Designing a minibinder against RimM

The target is ribosome maturation factor RimM from Buchnera aphidicola, possibly a single domain of it: MTKKFLNIHLTIAKFGAAHGILGWIRVFSYTEKKENIFDYVPWFIKKEQKIIKILPKYWKILKKTFLVKINDVNNRSMAQKLTNYDILINQKTLPKLNNNEYYWKDIVDCTVFDTNFIKLGRVSELIRTPSNDILVVKASNIKNISQNDMLIPFLHPQIISEVNINNKKIVIKNWKQTFE

The starting binder is a 75-residue helical protein: METPEELLKRMRKILKESGDNKKEAFKMLSDMLEEYLHKSKYKEENKEEAEKLKLKVDGLTIEYLQKIRKEEKNQ

A model of the two together, with the target as the first chain:
Amino acid sequence: MTKKFLNIHLTIAKFGAAHGILGWIRVFSYTEKKENIFDYVPWFIKKEQKIIKILPKYWKILKKTFLVKINDVNNRSMAQKLTNYDILINQKTLPKLNNNEYYWKDIVDCTVFDTNFIKLGRVSELIRTPSNDILVVKASNIKNISQNDMLIPFLHPQIISEVNINNKKIVIKNWKQTFE
Amino acid sequence: METPEELLKRMRKILKESGDNKKEAFKMLSDMLEEYLHKSKYKEENKEEAEKLKLKVDGLTIEYLQKIRKEEKNQ
Repeated sequence: MTKKFLNIHLTIAKFGAAHGILGWIRVFSYTEKKENIFDYVPWFIKKEQKIIKILPKYWKILKKTFLVKINDVNNRSMAQKLTNYDILINQKTLPKLNNNEYYWKDIVDCTVFDTNFIKLGRVSELIRTPSNDILVVKASNIKNISQNDMLIPFLHPQIISEVNINNKKIVIKNWKQTFE
Repeated sequence: METPEELLKRMRKILKESGDNKKEAFKMLSDMLEEYLHKSKYKEENKEEAEKLKLKVDGLTIEYLQKIRKEEKNQ
């Protein structure tokens, strides 16, 4: 017997304009705690009587909204096809978690490694900037030079190679070479 | 049209003159960057240049943040 969820999809957010040329898209959350929308995966849109699954992979905060990277949406043209669609969830996924701080809280305290898996430090905070958000990474080996926090742009895949929120692990490429 | 280097020079000046007023400085830079990217074509052949510019802006904001955070710790 096939499982069916008739008209029990709830609107929790909306896709806005494409942002940039790499497939990022703005998302406006309707939830009281705006980050909660990322707890309610998978997302869906309704297009021409079809429910289409949408999988967010990465997100960041920009000017009280979210920029979101969707699986297999890799350029501006693809992102623009999502603009103005309501983001739906299945009612049964409400409210499964009490962890409502997962973007900032899940990134804060992550251990940061380079691509050779050498530990660089731990994320203490994120700073919003005019361009990319910046990870503040406190070195684990040298606490006497804490004024030398590493500031690393949160830019995937150019600088951030991997983010594993469940394991609290972030892998970065050699960020000094990226600032050339 | 203004070159990326000329834009970055203006941004650096704004950051120097803003002192620790991060909110105002970042708003001004955000407006400047958005306007510049709008005026410049970012066709598919220009997307690498837009990314390079954004990374250079990251460099400026990181220098600024390091300076003001160091001053906060010394107080």

Every structure and outcome here is a computed prediction rather than a laboratory measurement.

The site combines a target loop, T129 to N132, with hydrophobic strand residues including I127, I134, L151 and P153. Target L155 and Q158 lie toward one end, and the charged E125, K138 and D149 toward the other. The binder's second helix meets the loop, while its third runs along the site. Each round makes substitutions in the working design, the best so far, and is judged against it.

1. The D58->S substitution is predicted to compromise affinity for the target. In the binder's third helix, D58 hydrogen-bonds to target S131 and N132, including the N132 backbone, and rests against N132 and P153. Serine still bonds to N132 and reaches S131 through its own backbone, but loses the rest. It is probably too short to replace a carboxylate that accepts several hydrogen bonds at once. D58 stays.

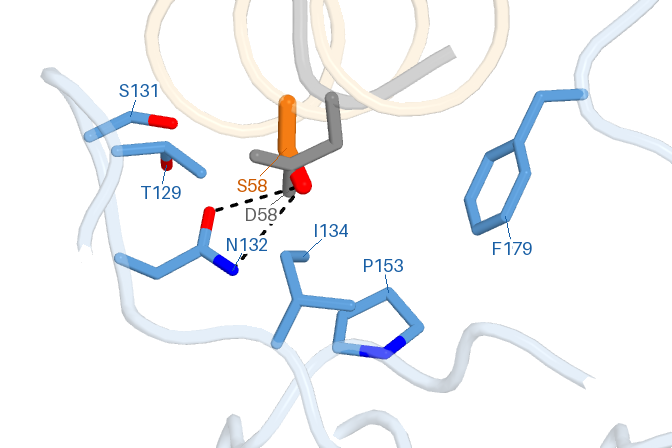
D58->S near target S131, N132 and P153, with the old side chain gray, the new one orange and target residues blue. These views use one predicted model apiece and draw its polar contacts as dashes; the text follows the consensus of the predictions, so the two can differ.

2. Together, D58->S and L65->I make the binder bind worse in the model. S58 holds only a hydrogen bond to target N132. Further along the third helix, I65 keeps leucine's contact with target I127 and adds L151. The serine could account for the loss, so this pair says little about isoleucine. Neither is kept.

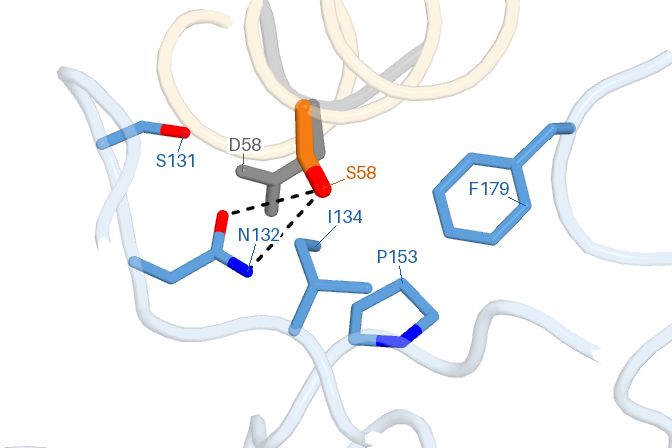
D58->S near target S131, N132 and P153, with the old binder laid onto the new pose.

3. Swapping in Q66->N is expected to leave an about equally good binder. Q66, in the third helix, lies against target L151, which the shorter asparagine only grazes. Binder L55 meanwhile picks up target I159. The glutamine's contact appears to matter little, and the working design is unchanged.

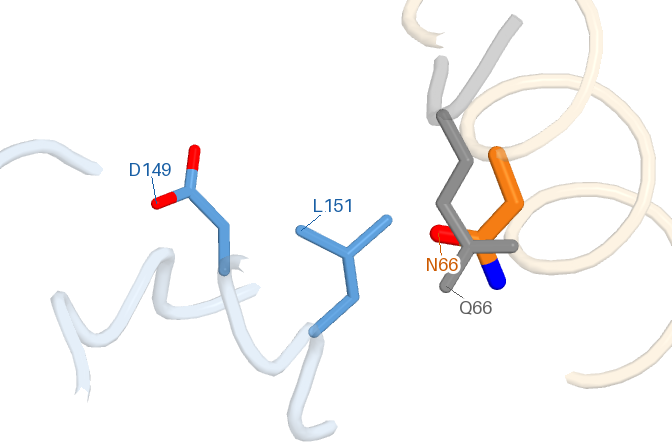
Q66->N beside target D149 and L151.

4. Relative to the working design, L65->Y seems to strongly disfavor complex formation in the prediction. Leucine sits against target I127, whereas the tyrosine variant cannot be placed reliably on the target, leaving no new contacts to read. A plausible inference is that this hydrophobic spot cannot accommodate a large ring with a polar tip. L65 is retained.

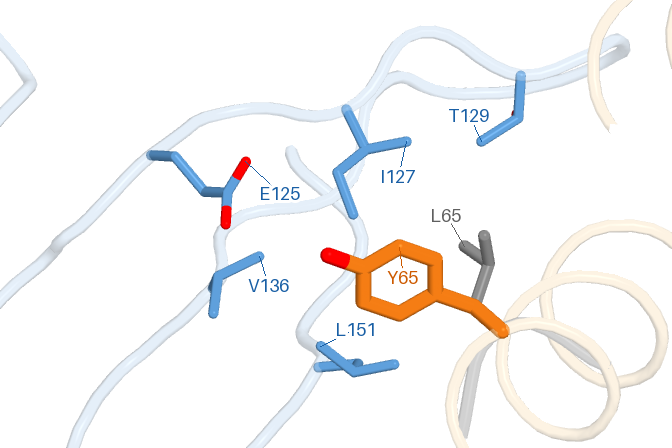
L65->Y near target I127, V136 and L151, with the variant laid onto the earlier design's pose.

5. If S18->G is made, the binder is predicted to bind much worse. S18 belongs to the first helix and has no consistent contact with the target, yet the variant has no trustworthy bound position. Contacts do not explain this. Glycine's flexibility may unsettle the helix and hence the binder's fold. The substitution is dropped.

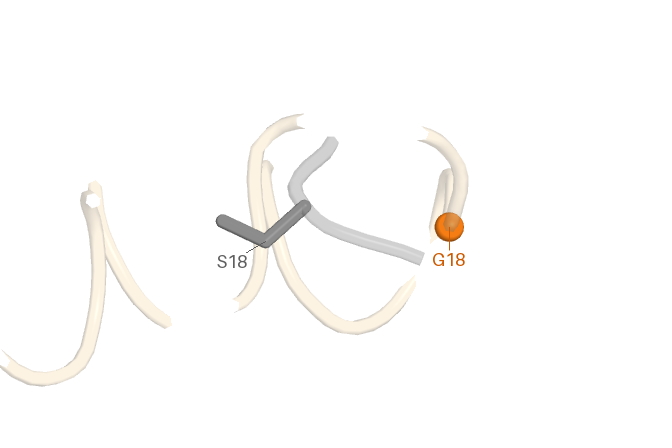
S18->G, with the variant laid onto the earlier design's pose and no target residue near enough to draw.

6. From what the model says, K73->Y likely has little effect on binding. Near the end of the third helix, K73 forms a salt bridge with target D149 but also sits close to the positive K138. Tyrosine gives up both the attraction and the repulsion and leans on target I145, so the changes may roughly cancel. K73 remains.

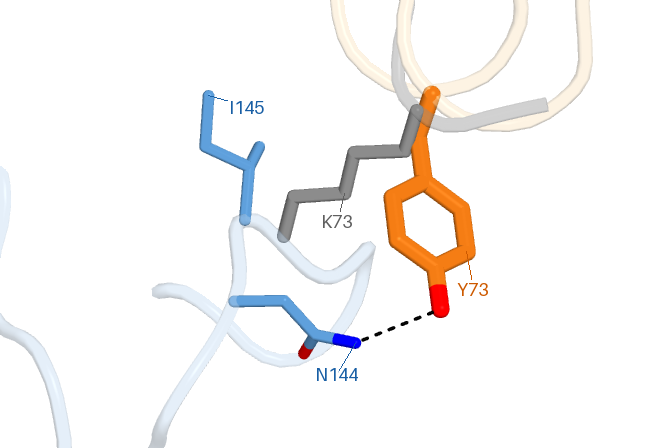
K73->Y near target N144 and I145, with the old binder laid onto the new pose.

7. The Y42->L and L55->F substitutions together lower predicted affinity. Binder position 42, in a loop, makes no lasting target contact with either side chain. In the third helix, F55 extends leucine's contact with target L155 to I159 and F179. The added contacts do not explain the loss, which could come from either substitution. Both are discarded.

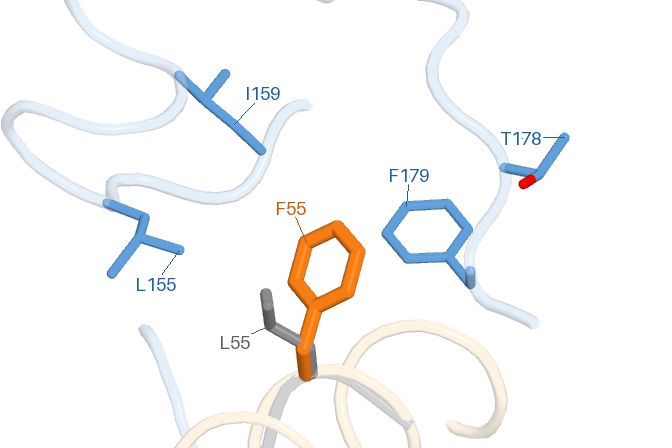
L55->F among target L155, I159 and F179, with the old binder laid onto the new pose.

8. T61->I makes the binder bind the target better in the model. Threonine, in the third helix, only brushes target T129 and P130, while isoleucine settles against T129. Replacing a hydroxyl with a larger hydrocarbon group probably fills the space beside this loop more snugly. Binder R69 also loses its close approach to the like-charged target K138. I61 joins the working design.

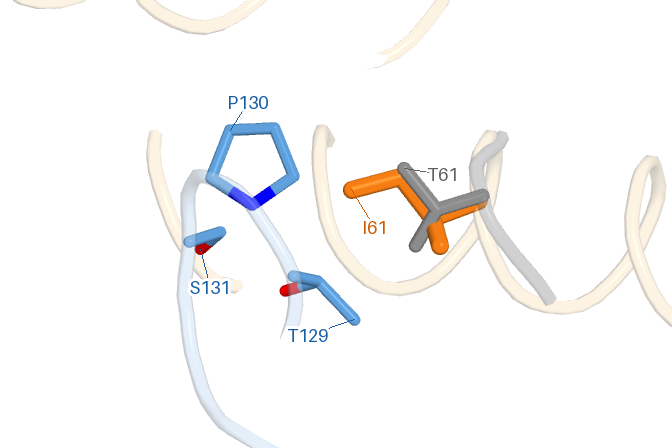
T61->I beside target T129, P130 and S131.

9. Swapping in D58->S, now alongside I61, is predicted to leave a weaker binder. Serine again bonds only to target N132, and the backbone hydrogen bond from binder K54 to target S131 disappears. I61 gains contact with target P130, but that apparently cannot replace the aspartate's network. D58 is kept.

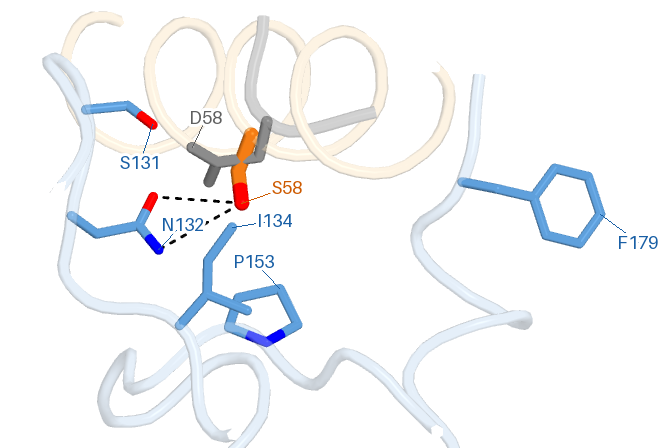
D58->S facing target S131, N132 and P153.

10. Relative to the working design, G59->F with L65->I seems to disfavor the modelled complex. In the third helix, G59 only skims target F179, and F59 finds no stable partner. I65 touches target I127 and L151, just as leucine now does. Binder I61 gains target I134, while binder L29 loses target P130. This round alone cannot assign blame, and neither substitution goes forward.

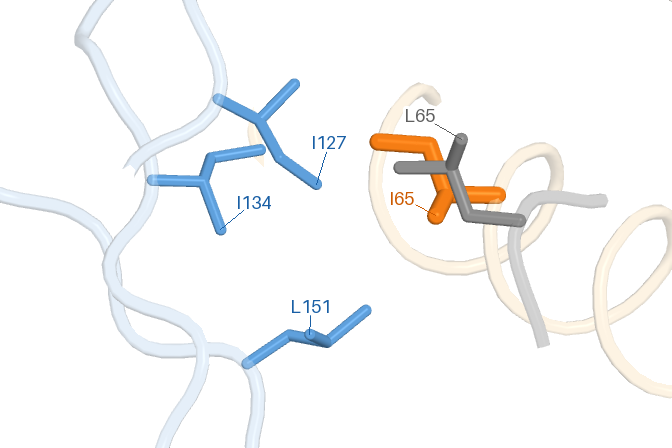
L65->I against target I127, I134 and L151.

11. If L29->F is made, the binder is expected to bind worse. Either side chain at this second-helix position contacts target P130, but with phenylalanine, binder V57 loses target S131. The ring gains no new partner and may nudge the helices out of their fit around the loop. L29 stays.

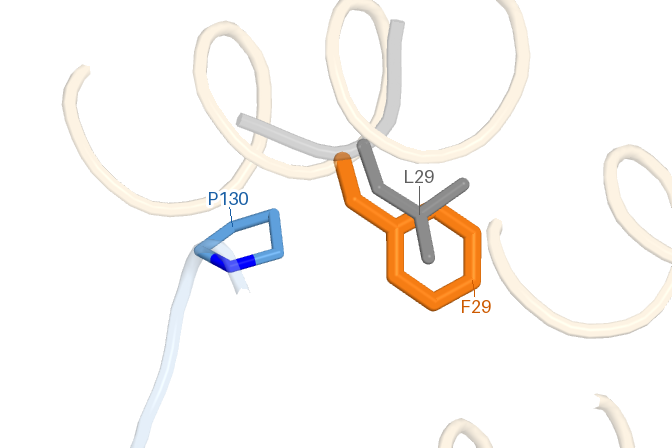
L29->F next to target P130.

12. From what the model says, G59->F alone likely leaves binding about the same. Where glycine scarcely met target F179, the ring now lies against both W175 and F179. However, binder I62 loses target W175 and binder L33 loses target S131, so the gain may simply be a trade. This result points to L65->I, alone or in combination, as the liability in round 10, perhaps because beta-branched isoleucine suits that helical spot less well. G59 remains.

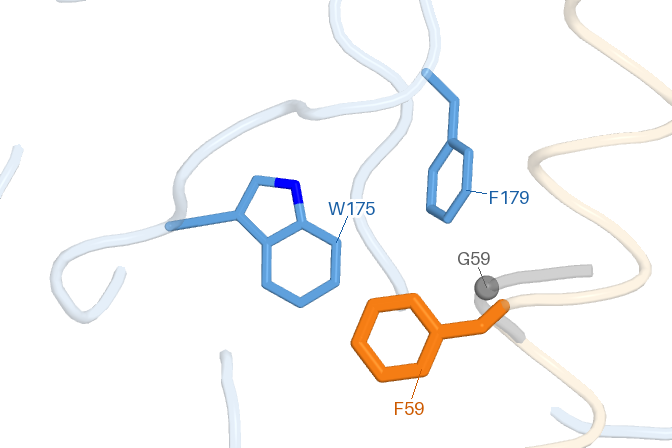
G59->F beside target W175 and F179.

13. The F26->L substitution severely compromises predicted affinity. In the second helix, F26 rests on target T129 and P130, whereas leucine makes only glancing contact with I127, R128 and P130. Binder L33 and I61 gain contacts, but L29 loses target P130, I62 loses target W175, and K54 loses its backbone bond to target S131. A broad aromatic face, well suited to lying against proline, probably helps seat the binder on the loop. F26 is retained.

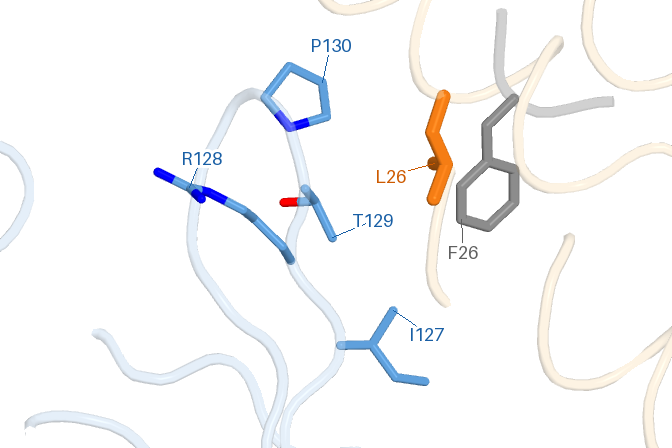
F26->L near target I127, R128, T129 and P130.

14. Together, F26->W and E51->M make the binder bind better in the model. W26 preserves the contacts with target T129 and P130 and adds a hydrogen bond to the R128 backbone, which its indole NH can supply and phenylalanine cannot. In the third helix, M51 exchanges glutamate's hydrogen bond to target Q158 for packing against L155 and Q158. Either change could help, and their shares cannot be separated. Both enter the working design.

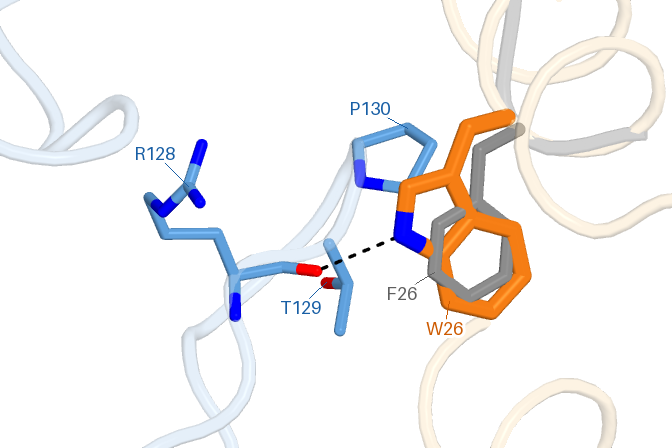
F26->W beside target R128, T129 and P130, with the old binder laid onto the new pose.

15. Swapping in D58->S on this background is predicted to give a weaker binder. Of the aspartate's contacts, only a hydrogen bond to target N132 survives. As in round 9, binder I61 gains target P130 and binder K54 loses its backbone bond to target S131. The improvements elsewhere do not seem to make the carboxylate dispensable, so it stays.

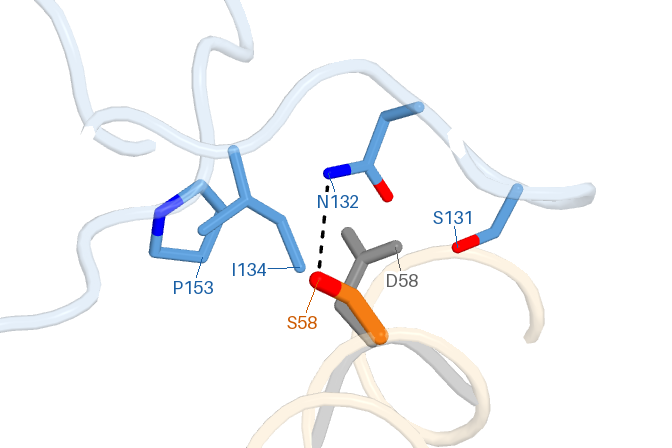
D58->S near target S131, N132 and P153, with the old binder laid onto the new pose.

16. Relative to the working design, G59->F seems to leave predicted complex formation largely unaffected. Glycine's faint contact with target F179 gives way to a ring resting on W175. There appears to be room for bulk here but little reward for it, and G59 is kept.

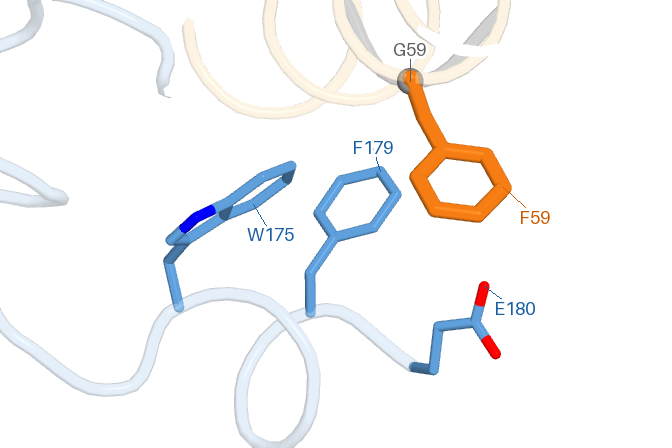
G59->F near target W175, F179 and E180.

The best design overall comes from round 14 and carries F26->W, E51->M and T61->I. It is predicted to bind far better than the starting binder, with a confidently modelled interface.

Its sequence is: METPEELLKRMRKILKESGDNKKEAWKMLSDMLEEYLHKSKYKEENKEEAMKLKLKVDGLIIEYLQKIRKEEKNQ

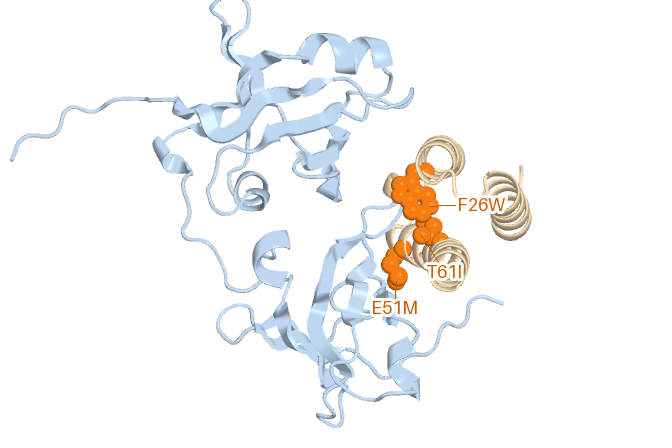
The final complex, with the target pale blue, the binder pale orange and side chains that differ from the start shown as orange spheres.

The predictions favor a binder that grips the target's R128 to N132 loop with both packing and hydrogen bonds. That means an aromatic residue at binder position 26 over target T129 and P130, leucine at 29 beside P130, aspartate at 58 bonding to S131 and N132, and isoleucine at 61 against T129. Tryptophan at 26 is favored as a pair with methionine at 51, which reaches target L155 and Q158. On the strands, the preferred design sets I62 and L65 against the hydrophobic patch of target I127, I134, L151 and P153. It also keeps R69 paired with target E125 and D149, although positions 62 and 69 are never varied.

Binder positions 59, 66 and 73 tolerate the replacements tried, without clear gain. The predictions argue against leucine at 26, phenylalanine at 29, serine at 58, and tyrosine or probably isoleucine at 65. They also disfavor pairing leucine at 42 with phenylalanine at 55, and placing glycine at 18, even though that position lies away from the interface.